A binder for this site has to satisfy two kinds of chemistry at once. Its helices offer aliphatic and aromatic side chains that can be covered, but among them lie acids, bases and polar loops that are costly to take out of water without a partner. The target is a type II toxin-antitoxin VapC family toxin from Chloroflexota, and the binder is a nanobody. All structures and binding effects here come from computation, with none measured.

Target sequence: MNYLLDTCVINELISTHPNPDVIGFVDSLEQEEIYLSVITVGEITKGIHLLPNSERKRQLETWLRDAFLARFDGHILPLDTKVFMRWGELSANLERLGLPPASAMDSLIAATALTHQMVLVTMHEDDFRNTQLEIVNPW

Starting nanobody: QVQLQESGGGLVQAGGSLRLSCAASGNTYSVYPMGWYRQAPGKEREFVAAIYSKIVILYADSVKGRFTISRDNAKNTVYLQMNSLKPEDTAVYYCASRSQEYWGQGTQVTVSS

Computed backbone of the complex, before any changes:
């Protein structure tokens, strides 16, 4: 079973007091089963750059550059043509059903998970309710 | 309530290796994520390494490629494998929670040239 970790999972793992249930769930997965979207890379990068200047900010910047990308090499999924076509299908289906659109970032994460047949790991299952994704909320 | 105990320090020649251990007892959930810090004489305590989870591990630039942090959850123990030691690594090494609420007593590492 392959898992796509939403950004909130990574944010939890790097906090100073992370939820032990989230840690326990992620630690139960095999490393080859864990995937990220390029969206998550971008969102984590943005979050670190918004931190006040501090030793913690410098440690996270070094981690992002030197450890995070290397650990997930080959497991960071791009927003390619196939994902965007799936996004178009998902977006059209939601509109046809009269359902509110997900945010652009959330719908692209959903399209990524659907395209690659992955379980989405997130605390925000309500944001993905209408996407037919298999979702795990480890919180 | 929570106690952290380091072990494994000692005297080693440059280029050598040591493995430090930090055993946690009591309510151990409150000490994770855990890290290693060090303090050389006349210097401030500095970050060495931290382990948040199996996929999130941080190192100071000065130790990357030489030091490896790991965790044995069954034993509530965090390890620091230190290879290719240099005289600049001479310090008292402390394990601590990343919140820095809980600290061990420290273990001396001395690297001779």
């Amino acid at each position: 079973m392959n898992y796509l970790l939403d950004t909130c999972v990574i944010n939890e793992l790097i906090s100073t007091h992370p939820n032990p249930d989230v840690i326990g769930f992620v630690d139960s997965l095999e490393q080859e089963e864990i995937y990220l979207s390029v969206i998550t890379v971008g969102e984590i990068t943005k979050g670190i750059h918004l931190l006040p200047n501090s030793e913690r900010k410098r440690q996270l910047e070094t981690w992002l550059r030197d450890a995070f990308l290397a650990r997930f090499d080959g497991h960071i999924l791009p927003l390619d043509t196939k994902v965007f076509m799936r996004w178009g299908e998902l977006s059209a289906n939601l509109e046809r059903l009269g359902l509110p659109p997900a945010s652009a970032m959330d719908s692209l994460i959903a399209a990524t998970a659907l395209t690659h047949q992955m379980v989405l790991v997130t605390m925000h299952e309500d944001d993905f309710r209408n996407t037919q994704l298999e979702i795990v909320n480890p919180w | 309530q929570v106690q952290l105990q380091e072990s494994g320090g000692g005297l080693v020649q440059a280029g050598g290796s040591l493995r430090l251990s930090c055993a946690a007892s009591g309510n151990t959930y409150s000490v994770y994520p855990m890290g290693w810090y060090r303090q050389a004489p006349g210097k401030e305590r500095e970050f060495v390494a931290a382990i948040y989870s199996k996929i999130v591990i941080l190192y100071a630039d000065s130790v990357k490629g030489r030091f490896t942090i790991s965790r044995d959850n069954a034993k509530n123990t965090v390890y620091l494998q230190m290879n290719s030691l240099k005289p600049e690594d001479t310090a008292v090494y402390y394990c601590a929670s990343r919140s820095q609420e809980y600290w061990g007593q420290g273990t001396q590492v001395t690297v001779s040239s």

Numbering runs sequentially along each chain, without an antibody scheme. At the start, the binder's CDR2 lays Y52, I55, V56 and L58 across a largely hydrophobic surface that includes target L13, I14, V26, W63 and F72. Binder framework residues K64 and R71 form salt bridges with target D66 and D27. Substitutions are always in the binder, and each design is compared with the template, the best sequence so far.

## Design 1: two aromatic rings

With I55W/V56F, predicted affinity is about maintained. W55 keeps target V26 and R71 and reaches E30, Q31 and I34, but gives up L13, F72 and the backbone hydrogen bond to R71. F56 keeps target L13 and W63, exchanging I14 for I10, F68 and F72. The gains and losses may cancel, and the template stays.

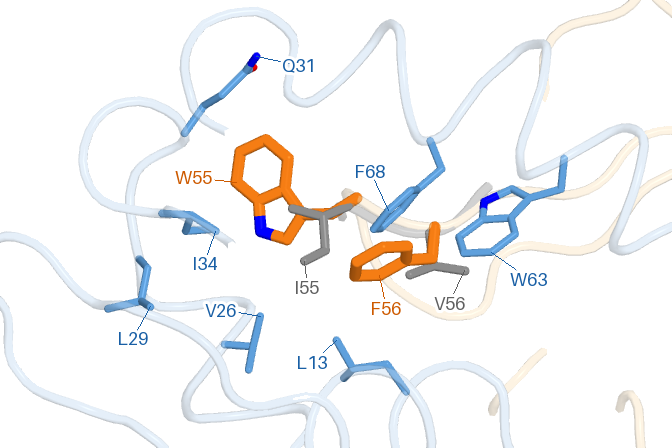
I55W/V56F near target L13, V26, I34, W63 and F68, with old side chains gray, new ones orange and target residues blue. Throughout, dashed lines are the polar contacts of just the one model drawn; a bond that most other predictions lack is treated as absent in the text.

## Design 2: positions 55 and 59

What I55E/Y59A produces is far weaker predicted binding, with no reliable bound arrangement. I55 lay against target L13, V26, R71 and F72, whereas binder Y59 only grazed target T62. A carboxylate in that mostly oily pocket is the likelier problem, although neither change is tested alone.

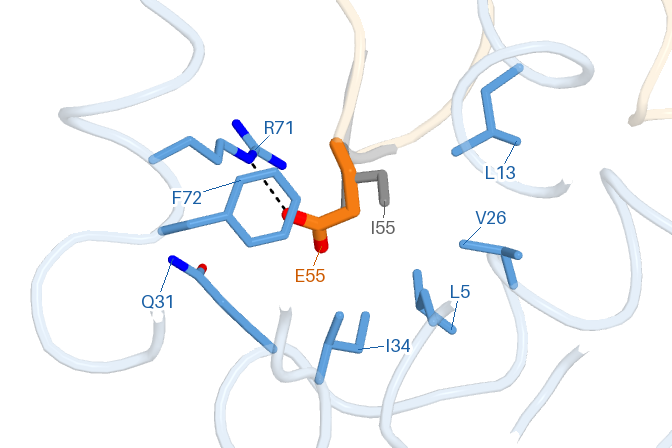
I55E near target L13, V26, R71 and F72.

## Design 3: polar groups in CDR3

For S99A/E101L, the computed change in binding is a decrease. Both original residues only brush target H17, and the variant's placement is too uncertain to describe new contacts. Removing a hydroxyl and a carboxylate beside a histidine could matter, but such faint contacts hardly explain the loss.

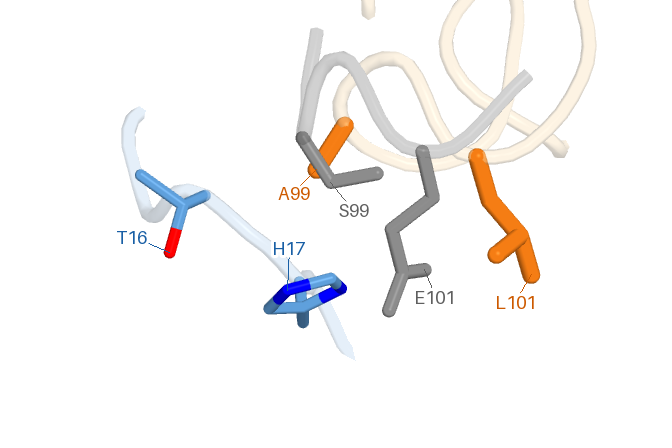
S99A/E101L beside target T16 and H17.

## Design 4: an acid and a ring

Following S53D/I55F, the binder is expected to hold the target far less tightly, and it cannot be placed with confidence. S53 lay at the margin of target L13, I23 and D27, so aspartate may bring like charges together. F55 changes the shape in the hydrophobic pocket, though design 1 accommodated a larger ring there. The two effects cannot be separated.

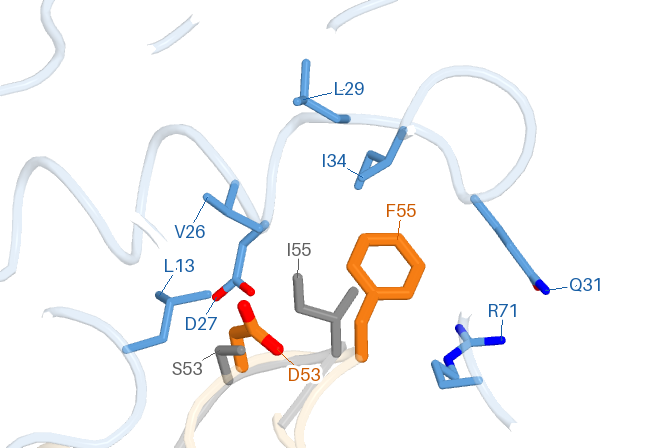
S53D/I55F near target L13, V26, D27 and R71.

## Design 5: glycine at 54

K54G is predicted to be detrimental, leaving no dependable model of the complex. K54 rested on target D27, used its backbone to hydrogen-bond with target D27 and R71, and also bonded to the backbone of target D27 and L29. Glycine removes the side chain's contribution and may loosen the loop that presents those backbone groups.

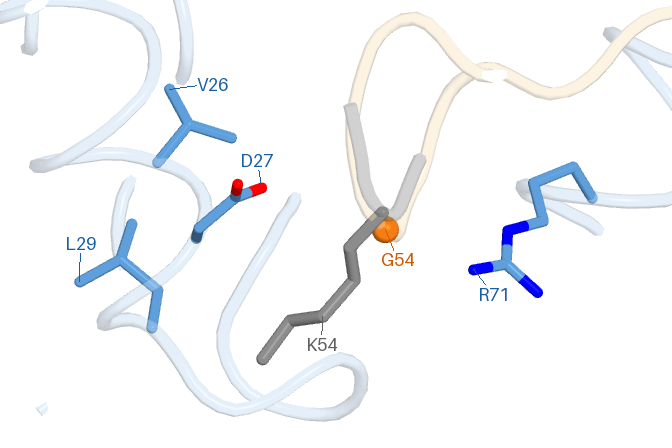
K54G near target V26, D27, L29 and R71.

## Design 6: moving a branch

L58I leaves modelled affinity about where it was. Isoleucine meets target Q59 and W63 just as leucine did. This spot apparently accepts either branching pattern in a hydrocarbon of this size, and the template keeps leucine.

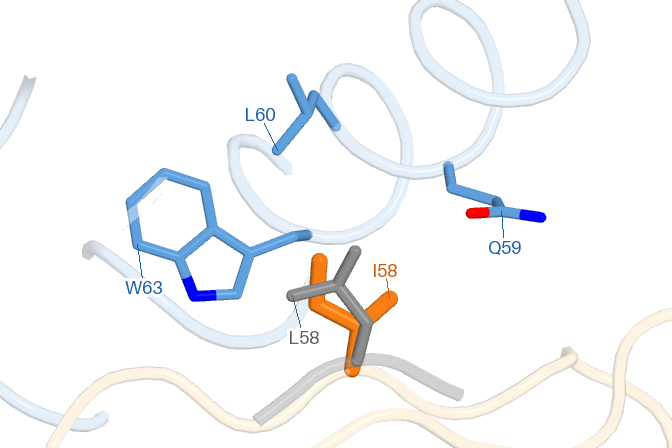
L58I beside target Q59, L60 and W63.

## Design 7: arginine at 54

K54R yields essentially unaltered predicted binding. Arginine reproduces lysine's contacts with target D27, L29 and R71, while binder P33 picks up target T16. Taken with design 5, this suggests that a long, basic side chain suits the position, with no advantage to the guanidinium. Lysine stays.

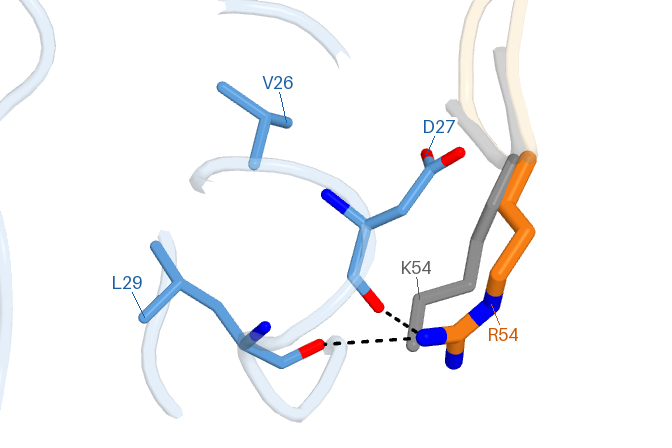
K54R near target V26, D27 and L29.

## Design 8: glycine at 52

Y52G brings a large decrease in computed binding. The tyrosine covered target L13 and I14, and without it no convincing complex emerges. Glycine presumably leaves that hydrophobic surface bare and makes CDR2 more flexible.

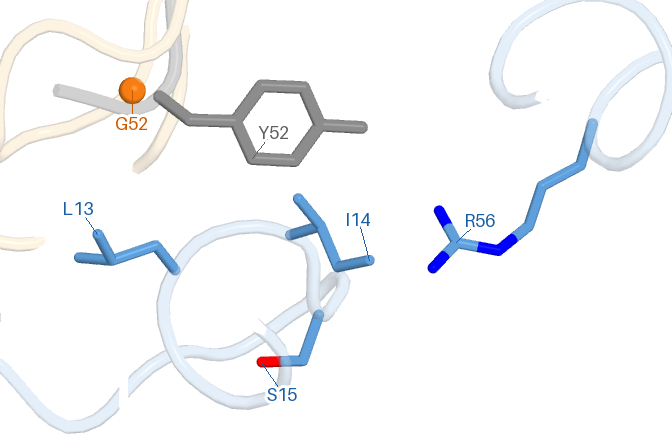
Y52G near target L13, I14, S15 and R56, with the variant laid onto the earlier design's pose.

## Design 9: neighboring charges

After Y52D/S53R, the nanobody is predicted to bind much less tightly, with no settled position on the target. Aspartate replaces the ring that covered target L13 and I14, and arginine adds bulk where serine scarcely met the target. Either could be responsible, though design 8 shows that losing the tyrosine can be enough.

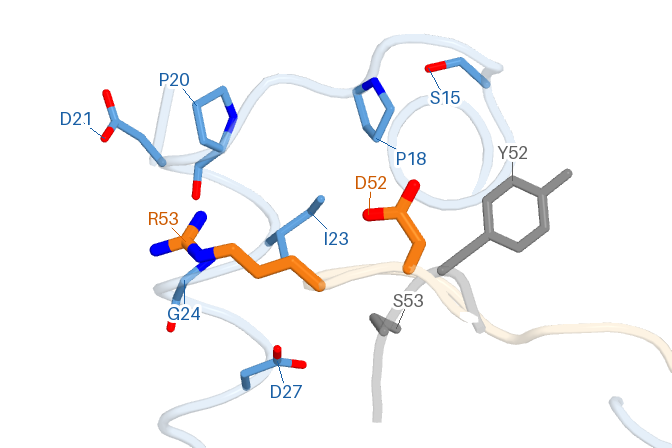
Y52D/S53R near target S15, P18, I23 and D27, with the variant laid onto the earlier design's pose.

## Design 10: lysine at 58

L58K is expected to be strongly detrimental, and its bound geometry is uncertain. Leucine lay against target Q59 and W63. Since isoleucine serves equally well, the likely cost is replacing a branched hydrocarbon with a flexible chain whose charge needs water or a partner.

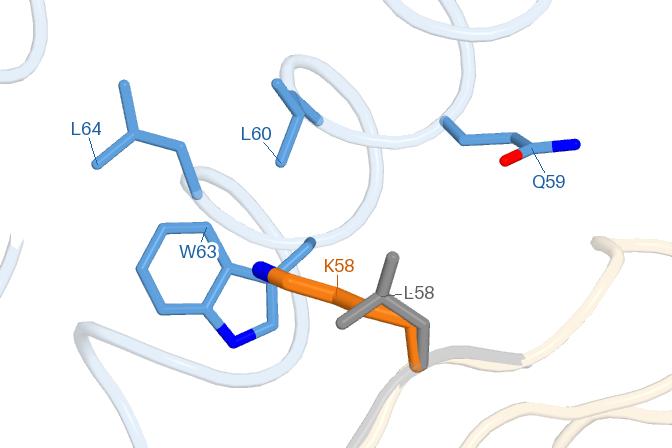
L58K near target Q59, L60, W63 and L64, with the variant laid onto the earlier design's pose.

## Design 11: positions 52 and 54

With Y52I/K54G, predicted affinity worsens sharply and no trustworthy placement remains. The pair removes both the ring on target L13 and I14 and the side chain on target D27. K54G alone cost less, hinting that isoleucine is a poor stand-in for tyrosine.

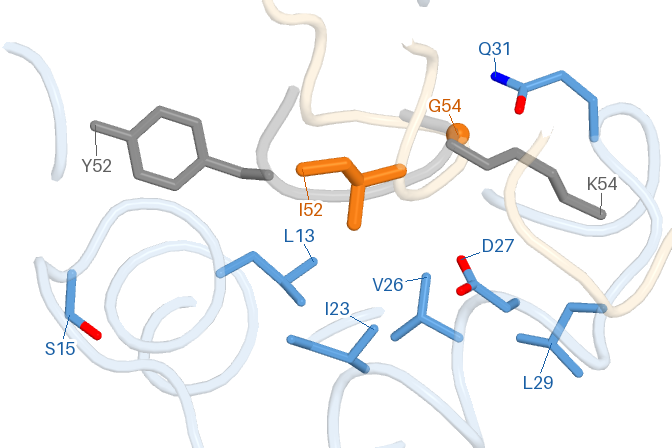
Y52I/K54G near target L13, S15, V26 and D27.

## Design 12: positions 29 and 55

What Y29R/I55M produces is tighter predicted binding. In CDR1, Y29 had no consistent contact, whereas R29 lies on target P20 and forms a salt bridge with D21. M55 keeps target V26 and F72, trading L13 and R71 for L5 and I34. Elsewhere, binder P33 and S99 engage target T16, and binder R98 loses its hydrogen bond to target Q59.

Both the new charge pair and methionine's flexible fit are plausible contributors, so neither gets sole credit. This design becomes the template.

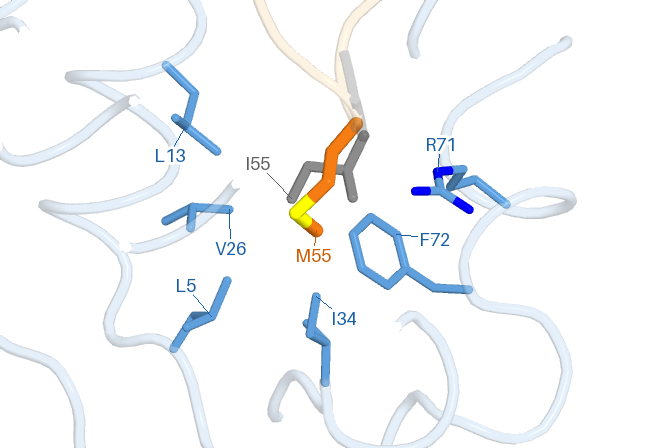
I55M among target L5, L13, V26, I34, R71 and F72.

## Design 13: tyrosine at 98

For R98Y, computed binding goes down. R98 only skimmed target T16 and H17, while Y98 rests on T16 and hydrogen-bonds to Q59, and binder Y32 gains target I23. However, binder K54 and S99 lose their hydrogen bonds to the backbone of target L29 and T16, respectively. The local gains seem not to repay the disturbance elsewhere.

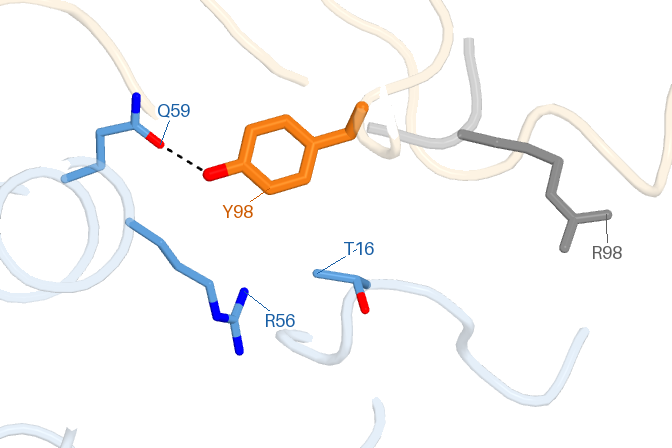
R98Y near target T16, R56 and Q59, with the old binder laid onto the new pose.

## Design 14: leucine at 52

Following Y52L, the binder is expected to bind less tightly. In this template Y52 touches target I14 and S15. Leucine retains only I14, and binder P33 loses target T16. Hydrophobicity alone appears insufficient: as the other variants at 52 also suggest, tyrosine's broad ring probably supplies needed reach.

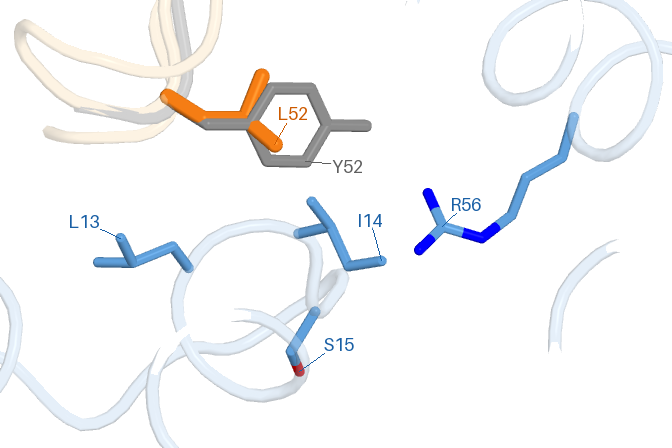
Y52L near target L13, I14, S15 and R56.

## Design 15: positions 54 and 98

K54R/R98Y is predicted to be detrimental. R54 keeps lysine's contacts except the bond to target L29. Y98 leaves the edge of target T16 and H17 for R56 and Q59, hydrogen-bonding to the latter. The salt bridges from binder R29 to target D21 and from binder R71 to target D27 disappear, as does the bond from binder S99 to target T16. The single substitutions point toward R98Y as the cause, although K54R was tested on the earlier template.

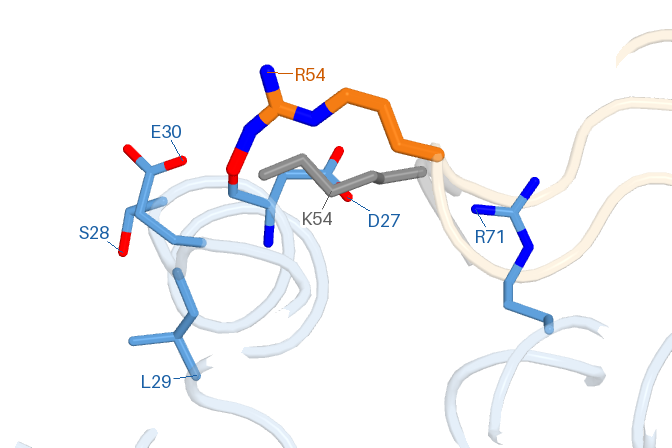
K54R near target D27, S28, L29, E30 and R71.

## Design 16: leucine at 30

With S30L, modelled affinity improves. Serine touched target P20, yet leucine makes no lasting contact. Instead, nearby binder Y32 settles onto target P18, P20 and I23, suggesting that CDR1 shifts to present its ring to these nonpolar residues. That may outweigh three lost binder-to-target contacts: K54 to L29, M55 to I34 and R71 to D27. S30L joins the template.

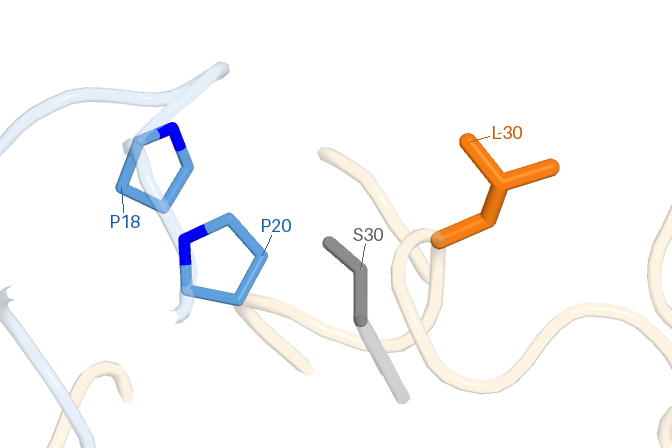
S30L near target P18 and P20.

## Design 17: a shorter acid

E101D gives tighter predicted binding. Glutamate already hydrogen-bonds to target H17 in this template, and aspartate keeps that bond while also resting against the histidine. Binder S99 again bonds to the backbone of target T16. The shorter side chain may draw CDR3 closer, which fits the loss seen when both polar groups were removed in design 3. E101D is kept.

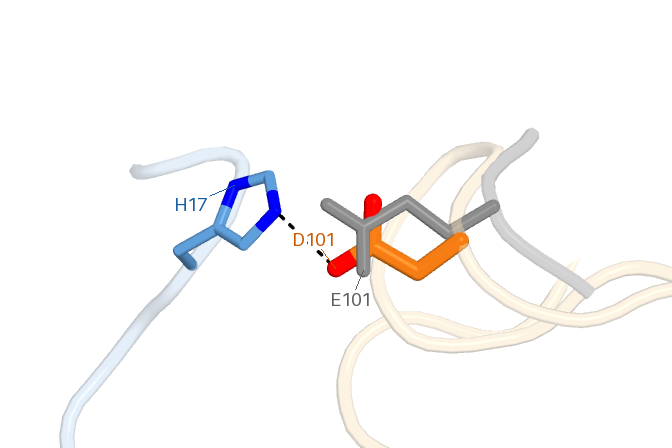
E101D beside target H17.

## What this target wants

The best design carries Y29R/S30L/I55M/E101D and is predicted to bind far better than the start, with a confidently modelled interface.

Final nanobody: QVQLQESGGGLVQAGGSLRLSCAASGNTRLVYPMGWYRQAPGKEREFVAAIYSKMVILYADSVKGRFTISRDNAKNTVYLQMNSLKPEDTAVYYCASRSQDYWGQGTQVTVSS

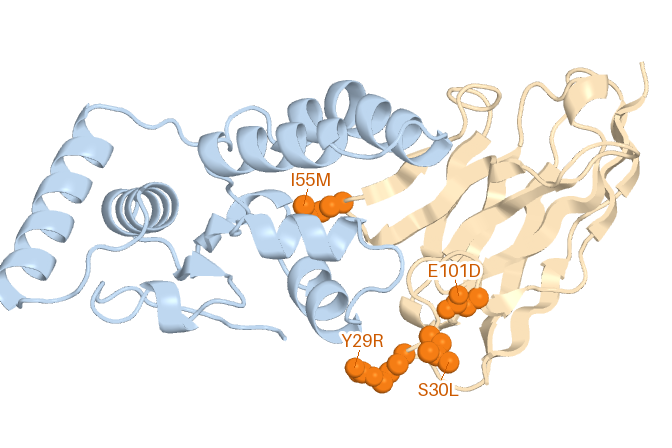
The final complex, with the target pale blue, the binder pale orange and side chains that differ from the start as orange spheres.

The predictions favor a hydrophobic center in CDR2: binder Y52 over target L13, I14 and S15, M55 against target L13, I34, R71 and F72, V56 on target L13, I14 and W63, and leucine or isoleucine at 58 beside target W63. Binder position 54 suits a long, basic residue next to target D27.

Around that center, they favor binder R29 paired with target D21, and L30 apparently helping Y32 cover target P18, P20 and I23. In CDR3, they favor R98 and short polar side chains at 99 and 101 along target T16 and H17. Framework K64 retains its salt bridge with target D66.

The predictions argue against shrinking Y52, glycine at 54, lysine at 58 and tyrosine at 98. On the evidence of paired substitutions only, they also discourage acids at 52, 53 or 55 and stripping the polar groups from 99 and 101.